Student: The target is the N-terminal hotdog domain-containing acyl-ACP thioesterase protein from Flavobacteriia, possibly just one domain of it: MSSAHYQMKVDVVLEHIDGLGHVNNVQYLFWVQEVAKAHWDALTASIEDAEGIWVVRNHFIEYKRPALLGNRLRIETVVKTVRGPLSERFVSIKNDVTDKLLVQCTTSWCYLELKNRRPMAVPETIQKLLLAD

The starting design is a 72-residue minibinder: QKKKKKKLSKKAKKQKMKREFLKQYLAFQGYFWKKYEKLEKDLDNPENREELKELEDFFFEFAKEFQEVMFN

Here is the predicted structure of the unmutated complex.
């Protein structure tokens, strides 16, 4: 497994469920944001001077099967591409027991420079971290 | 049991608040990119440059606050 891939696991509990008995659709986006941050934090744990922060340009999310109370979810992510200030991140959310795909999301992330707070091209060192094999 | 039930309700309220905050953040993010693209087209106008700077500063601080609230 390359460091470009990352995963986390989540147990579905009552706080995630809305009035239809399924995980709230916004909750999946929360996990999409969370797994991306966790992956970035893991990749950059030993870097002292980050030059920027990531913000979302857009999400494209597809709800294929609902997650239910008591499910254990496997949330997997990979950065597919980096071009200029933009990176494209794929996230899948699967039932960890059945291996069925529940939700998938593609997110366009934009790298903002700390100093001037504008989009900046992702530095080569950061690109290598995100796309490492 | 009573203490455990109260604690679960508090976590549910906190998670619901986080989801509402995420919705607000995503809405502002959409506004930010739309406004950014409009202002970027005419940077010879000093009012556009000033507005862009204010927009960038606000969004940057909002993004930092969002991360702290969501992932504390």
């Amino acid at each position: 497994m390359s460091s470009a891939h990352y995963q986390m696991k989540v147990d579905v509990v009552l706080e995630h469920i809305d009035g239809l008995g399924h995980v709230n659709n916004v909750q999946y986006l929360f996990w999409v944001q969370e797994v991306a941050k966790a992956h970035w934090d893991a990749l950059t744990a030993s870097i002292e001077d980050a030059e920027g922060i990531w913000v979302v340009r857009n999400h494209f999310i597809e709800y294929k099967r609902p997650a239910l109370l008591g499910n254990r979810l496997r949330i997997e992510t990979v950065v597919k591409t980096v071009r200029g200030p933009l990176s494209e991140r794929f996230v899948s959310i699967k039932n960890d027991v059945t291996d069925k795909l529940l939700v998938q999301c593609t997110t366009s992330w934009c790298y903002l420079e700390l100093k001037n707070r504008r989009p900046m091209a992702v530095p080569e060192t950061i690109q290598k971290l995100l796309l490492a094999d | 049991q009573k203490k455990k039930k109260k604690k679960l309700s508090k976590k549910a309220k906190k998670q619901k608040m986080k989801r509402e905050f995420l919705k607000q953040y995503l809405a502002f993010q959409g506004y930010f990119w739309k406004k950014y693209e409009k202002l970027e087209k005419d940077l010879d106008n000093p009012e556009n440059r000033e507005e862009l700077k204010e927009l960038e500063d606000f969004f940057f601080e909002f993004a930092k606050e969002f991360q702290e609230v969501m992932f504390n």

How does it sit on the target?

Tutor: All the structures and binding effects here come from computation, not measurement. The binder uses two helices. In the first, A12, Q15, K18, R19, L22 and K23 cover a mostly helical target patch around E15, V26, Q27 and F30. Further along, binder Q29, W33 and E37 meet the target strand carrying V56 and R57, while Y36 rests on target P119.

In the second helix, E56, D57 and E61 form salt bridges with the target loop bearing R117 and R118. Binder F59 and F60 lie against target V55 and I53 respectively, and M70 and F71 return to the helix around target F30.

Student: How does F60→V affect the thermodynamic favourability of binding?

Tutor: It is predicted to fall sharply. F60 nestles against target I53, L114 and R117, and the variant has no reliable pose. Valine is probably too short to span that stretch of strand and loop.

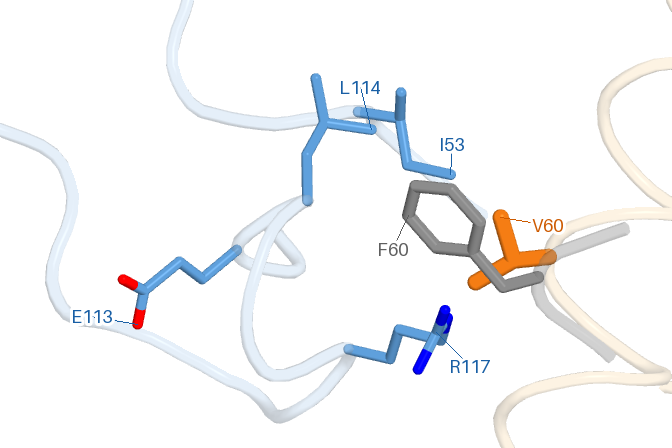
F60→V, with the old side chain gray, the new one orange, and target I53, E113, L114 and R117 blue. Dashes in these pictures mark polar contacts in a single prediction; some don't hold up in repeat predictions, and the text doesn't count them.

Student: Suppose W33→S were introduced instead. What would happen to binding?

Tutor: It would probably weaken greatly. W33 hydrogen-bonds to the backbone of target V56 and lies against R57, C110 and P119. With serine the binder's placement becomes uncertain, plausibly because so small a side chain supplies neither the ring's surface nor its reach.

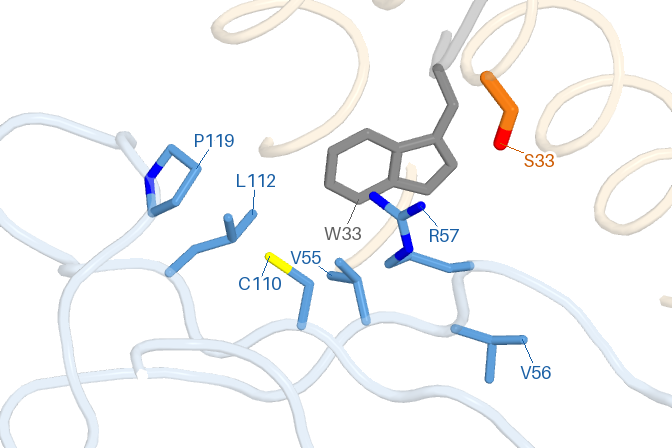
W33→S beside target V55, V56, R57, C110, L112 and P119.

Student: What happens to binding in the L22→W + Y25→R variant?

Tutor: It likely drops a long way. In the first helix, L22 fits against target V26, L29 and F30, while Y25 only grazes target V55. No convincing complex emerges. Tryptophan may crowd the helical patch, but this step cannot separate the two substitutions.

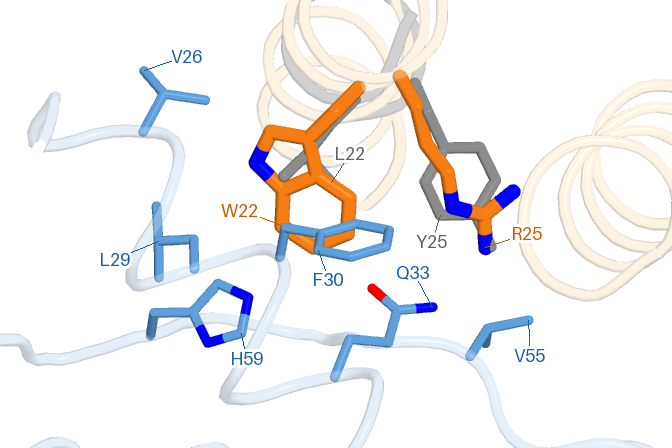
L22→W + Y25→R beside target V26, L29, F30, Q33, V55 and H59.

Student: How does L22→I alone affect favourability?

Tutor: It goes down steeply in the prediction, with no dependable pose. Isoleucine is as large and hydrophobic as leucine but branches nearer the backbone, which suggests that the surface at target V26, L29 and F30 is selective about shape.

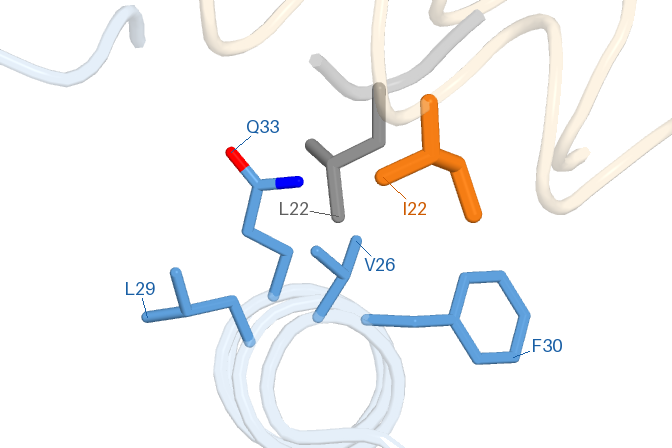
L22→I beside target V26, L29, F30 and Q33.

Student: Suppose the binder carried Y25→V?

Tutor: Binding would probably change little. The glancing contact with target V55 disappears. Elsewhere, binder W33 picks up V55 and binder Q29 stops packing against target V56. The tyrosine seems to contribute little, and the start remains the working design.

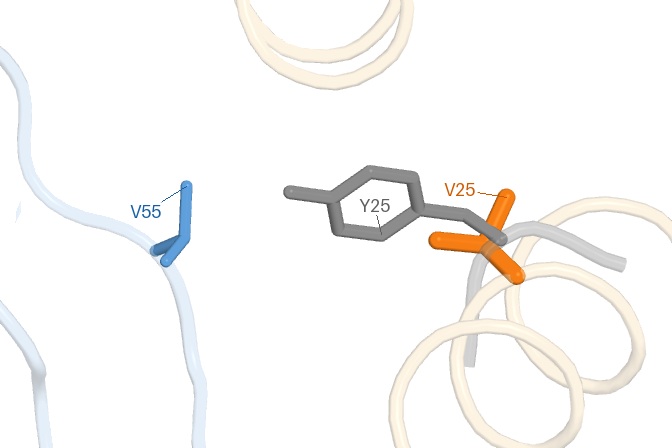
Y25→V beside target V55.

Student: What happens to binding with A63→H?

Tutor: It likely goes up. A63, in the second helix, scarcely reaches target I53 and V55, whereas histidine packs against both, apparently filling spare room over the strand. Binder W33 also gains contact with V55. The improvement comes despite binder L22, E61 and F71 losing their respective contacts with target V26, R117 and F30. A63→H enters the working design.

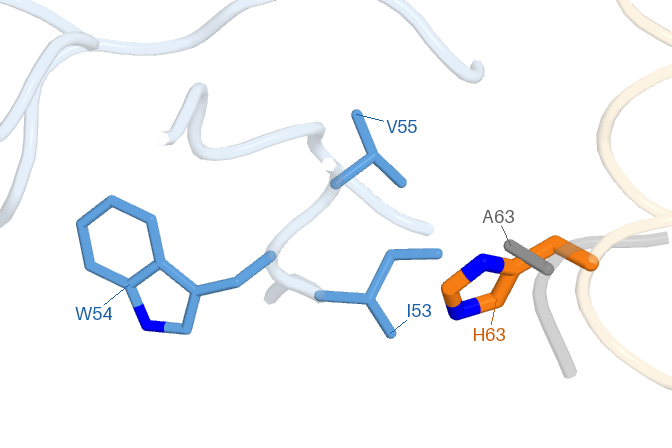
A63→H beside target I53, W54 and V55.

Student: How is favourability affected by adding K2→N?

Tutor: It is predicted to be about the same. Neither residue makes lasting contact with the target from the beginning of the first helix, and K2 stays.

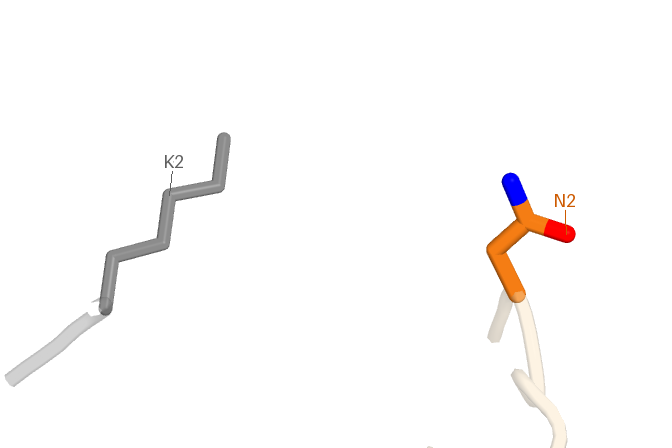
K2→N, with the old binder laid onto the new pose and no target residue near enough to draw.

Student: Suppose W33→N + Q67→W were introduced. What would happen?

Tutor: Binding would probably be far weaker. W33 holds the target's V56 backbone and touches V55, R57, C110 and P119, while Q67, in the second helix, just brushes target K37. The variant cannot be placed reliably. Losing the large ring at 33 would fit the serine result, though Q67→W may also contribute.

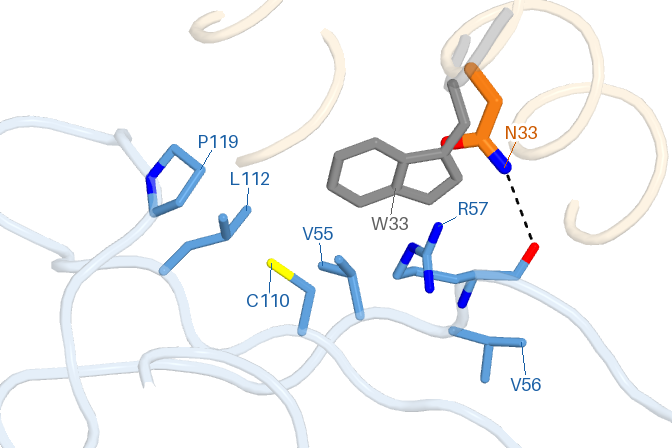
W33→N beside target V55, V56, R57, C110, L112 and P119.

Student: What happens to binding in the Q29→V + E56→L variant?

Tutor: It likely improves. Q29 gives up its hydrogen bond to the target's V56 backbone, and valine only skims V56 and R57. E56 loses its salt bridge with target R118, while leucine keeps the packing against R117. Binder Y36 gains contact with R118.

The contacts don't fully explain the gain. Perhaps those polar groups barely repay the cost of shedding water. Neither substitution can be credited alone, and both join A63→H in the working design.

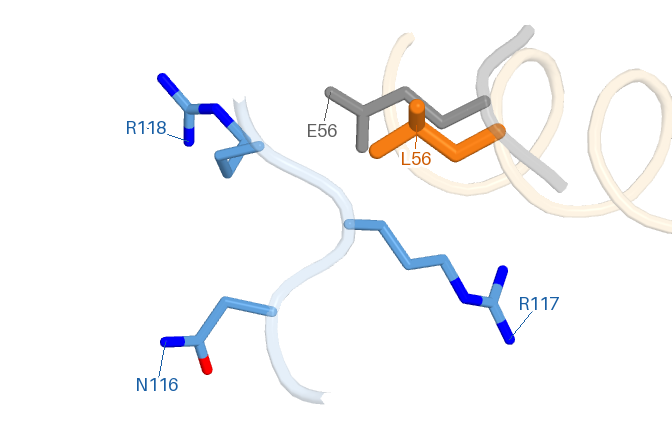
E56→L beside target N116, R117 and R118.

Student: How does V29→I + D57→L affect the favourability of binding?

Tutor: It is expected to fall a great deal, and no clear pose remains. V29 lightly touches target V56 and R57, and D57 forms a salt bridge with target R117. Removing that charge pair is a plausible cause, but the extra bulk at 29 could matter too.

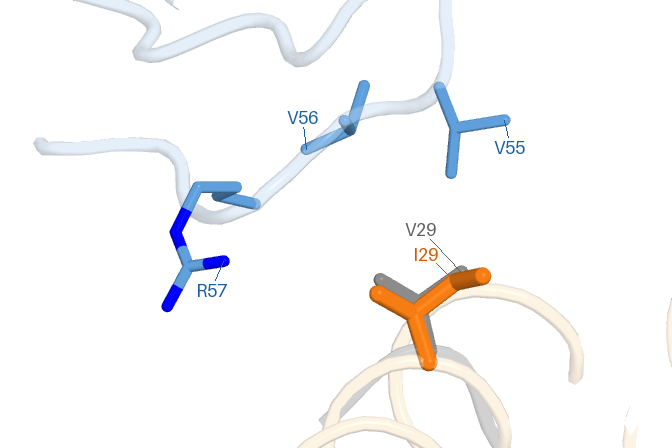
V29→I, laid onto the earlier design's pose, beside target V55, V56 and R57.

Student: What if L43→V were introduced?

Tutor: There would probably be little change in binding. L43 sits in the loop between the binder's helices and only grazes target R118. Valine loses that touch at no evident cost, and the substitution is not kept.

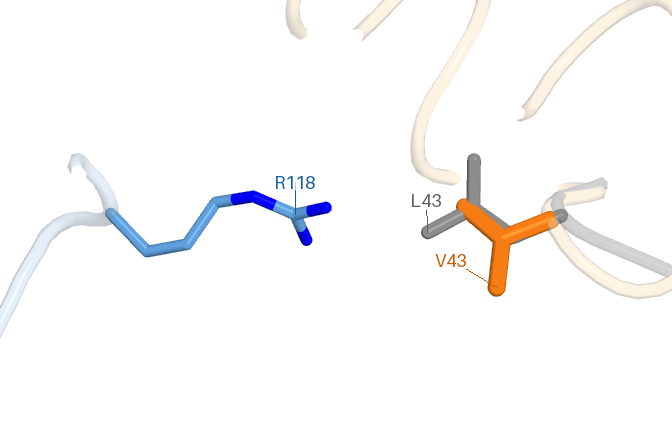
L43→V beside target R118.

Student: What happens to binding with F59→L?

Tutor: It likely falls sharply. F59 lies on target V55, and the leucine variant has no trustworthy placement. Hydrophobicity alone seems insufficient here, so the ring's reach or flat face may be what counts.

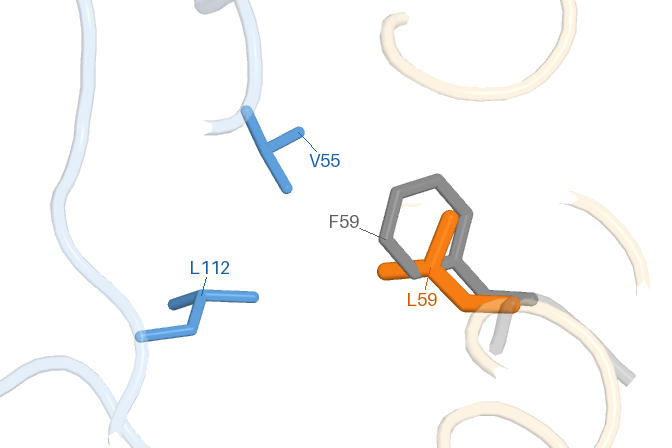
F59→L, laid onto the earlier design's pose, beside target V55 and L112.

Student: How is favourability affected by F60→D?

Tutor: The computed effect is a large drop, with the pose unresolved. In the working design, F60 contacts target I53, L112 and R117. Aspartate might seem a partner for the arginine, but it would put a charge beside hydrophobic residues and, like valine, it lacks the ring's bulk.

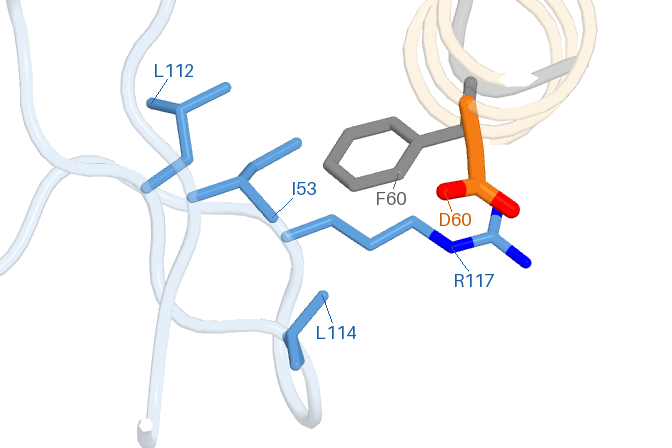
F60→D, laid onto the earlier design's pose, beside target I53, L112, L114 and R117.

Student: Suppose the second helix carried K53→D + F66→K?

Tutor: Binding would probably stay much the same. Binder K53 has no lasting contact, and aspartate just reaches target R117 and R118. At 66, a faint touch on target Q33 becomes a hydrogen bond, and binder H63 regains packing against target V55. Water may compete for such peripheral polar contacts. Neither substitution is carried forward.

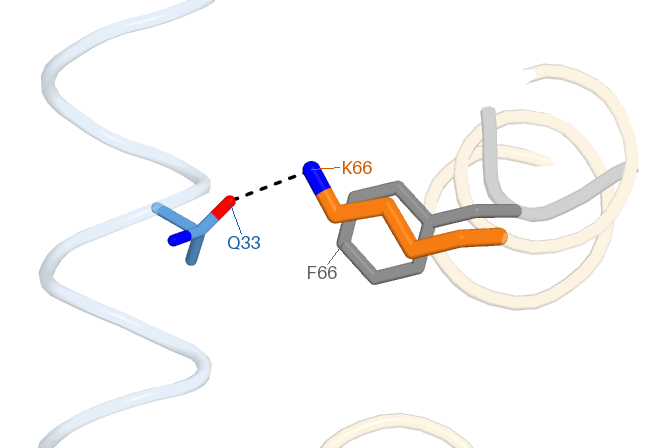
F66→K beside target Q33.

Student: What happens to binding in the A12→E variant?

Tutor: It likely weakens severely. A12, in the first helix, sits against target E15, and the variant finds no reliable fit. Glutamate would bring both extra bulk and a like charge, so crowding or repulsion could be responsible.

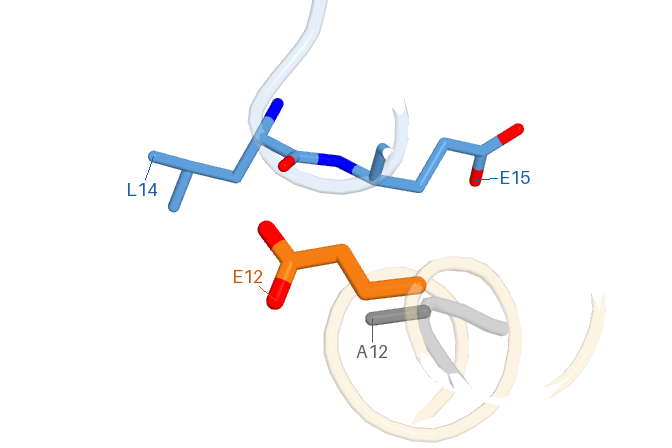
A12→E, laid onto the earlier design's pose, beside target L14 and E15.

Student: Does Q1→N make binding more or less favourable?

Tutor: It is essentially unaffected in the prediction. Neither residue at the binder's N-terminal tip engages the target steadily, and Q1 stays.

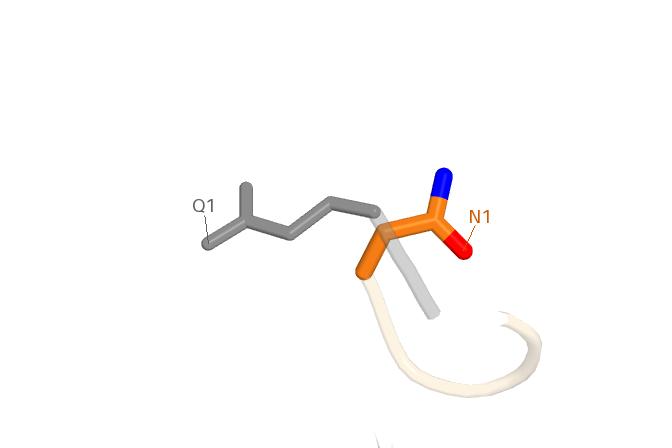
Q1→N, with the old binder laid onto the new pose and no target residue near enough to draw.

Student: Suppose K2→N were introduced into the current working design?

Tutor: Again, probably little change at all. Position 2 still has no stable contact with the target as either residue, so the lysine remains.

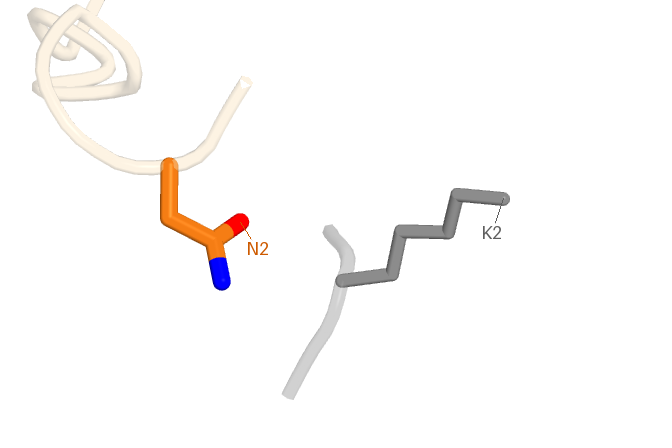
K2→N, with the old binder overlaid on the new pose and no target residue within drawing range.

Student: What happens to binding with K18→I + F71→Y?

Tutor: It likely goes far down. Both positions face the same target helix, K18 against F30 and F71 against Q33, E34 and K37. The variant's pose is uncertain. Isoleucine may lack lysine's reach, or the added hydroxyl may fit poorly, but the effects cannot be separated.

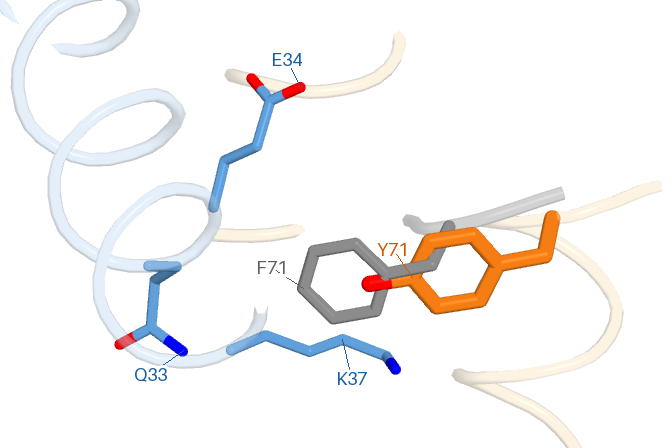
F71→Y, laid onto the earlier design's pose, beside target Q33, E34 and K37.

Student: How does Y36→I affect the favourability of binding?

Tutor: It is predicted to decline greatly. Y36, in the first helix, hydrogen-bonds to target R118 and rests against R118 and P119. Isoleucine offers neither a hydroxyl nor a flat ring, which may explain why no convincing pose results.

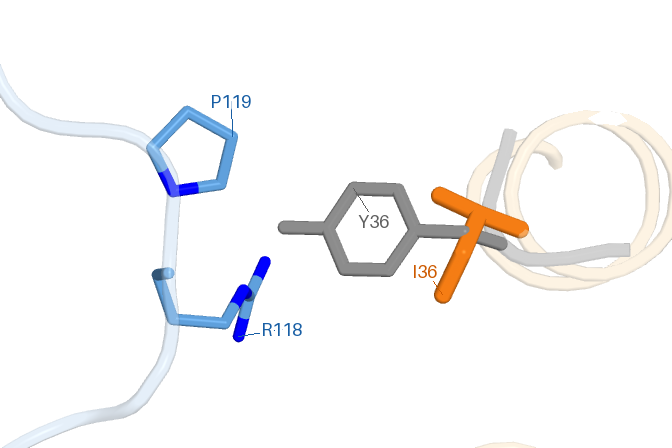
Y36→I, laid onto the earlier design's pose, beside target R118 and P119.

Student: Which design comes out best overall?

Tutor: The one carrying Q29→V + E56→L + A63→H. It is predicted to bind far better than the start, and its interface is modelled with confidence. Its sequence is: QKKKKKKLSKKAKKQKMKREFLKQYLAFVGYFWKKYEKLEKDLDNPENREELKELLDFFFEFHKEFQEVMFN

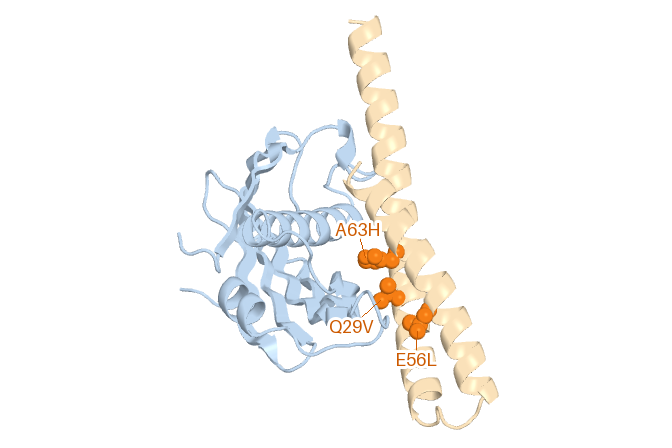
The whole final complex, with the target pale blue, the binder pale orange, and the side chains of Q29→V + E56→L + A63→H as orange spheres.

Student: So what does this target want from a binder?

Tutor: The predictions favour large rings over its strands and the neighbouring loop: binder W33 at the target's V56 backbone, Y36 against R118 and P119, F59 on V55, and F60 among I53, L112 and R117. They also prefer histidine to alanine at 63, beside target I53, and valine at 29 together with leucine at 56 to the original polar pair.

On the helical patch, they favour leucine at binder 22 and a small, uncharged residue at 12, facing target E15. Binder Q15 and R19 keep their hydrogen bonds to target Q27, and E37 its salt bridge to target R57, though their importance is untested. Binder K18, D57 and F71 are sensible to retain, with evidence only from paired substitutions.

The predictions argue against replacing those large rings with smaller side chains, even hydrophobic ones, changing the branching at 22, or placing glutamate opposite target E15. The substitutions tried at peripheral binder positions 1, 2, 25, 43, 53 and 66 are expected to make little difference.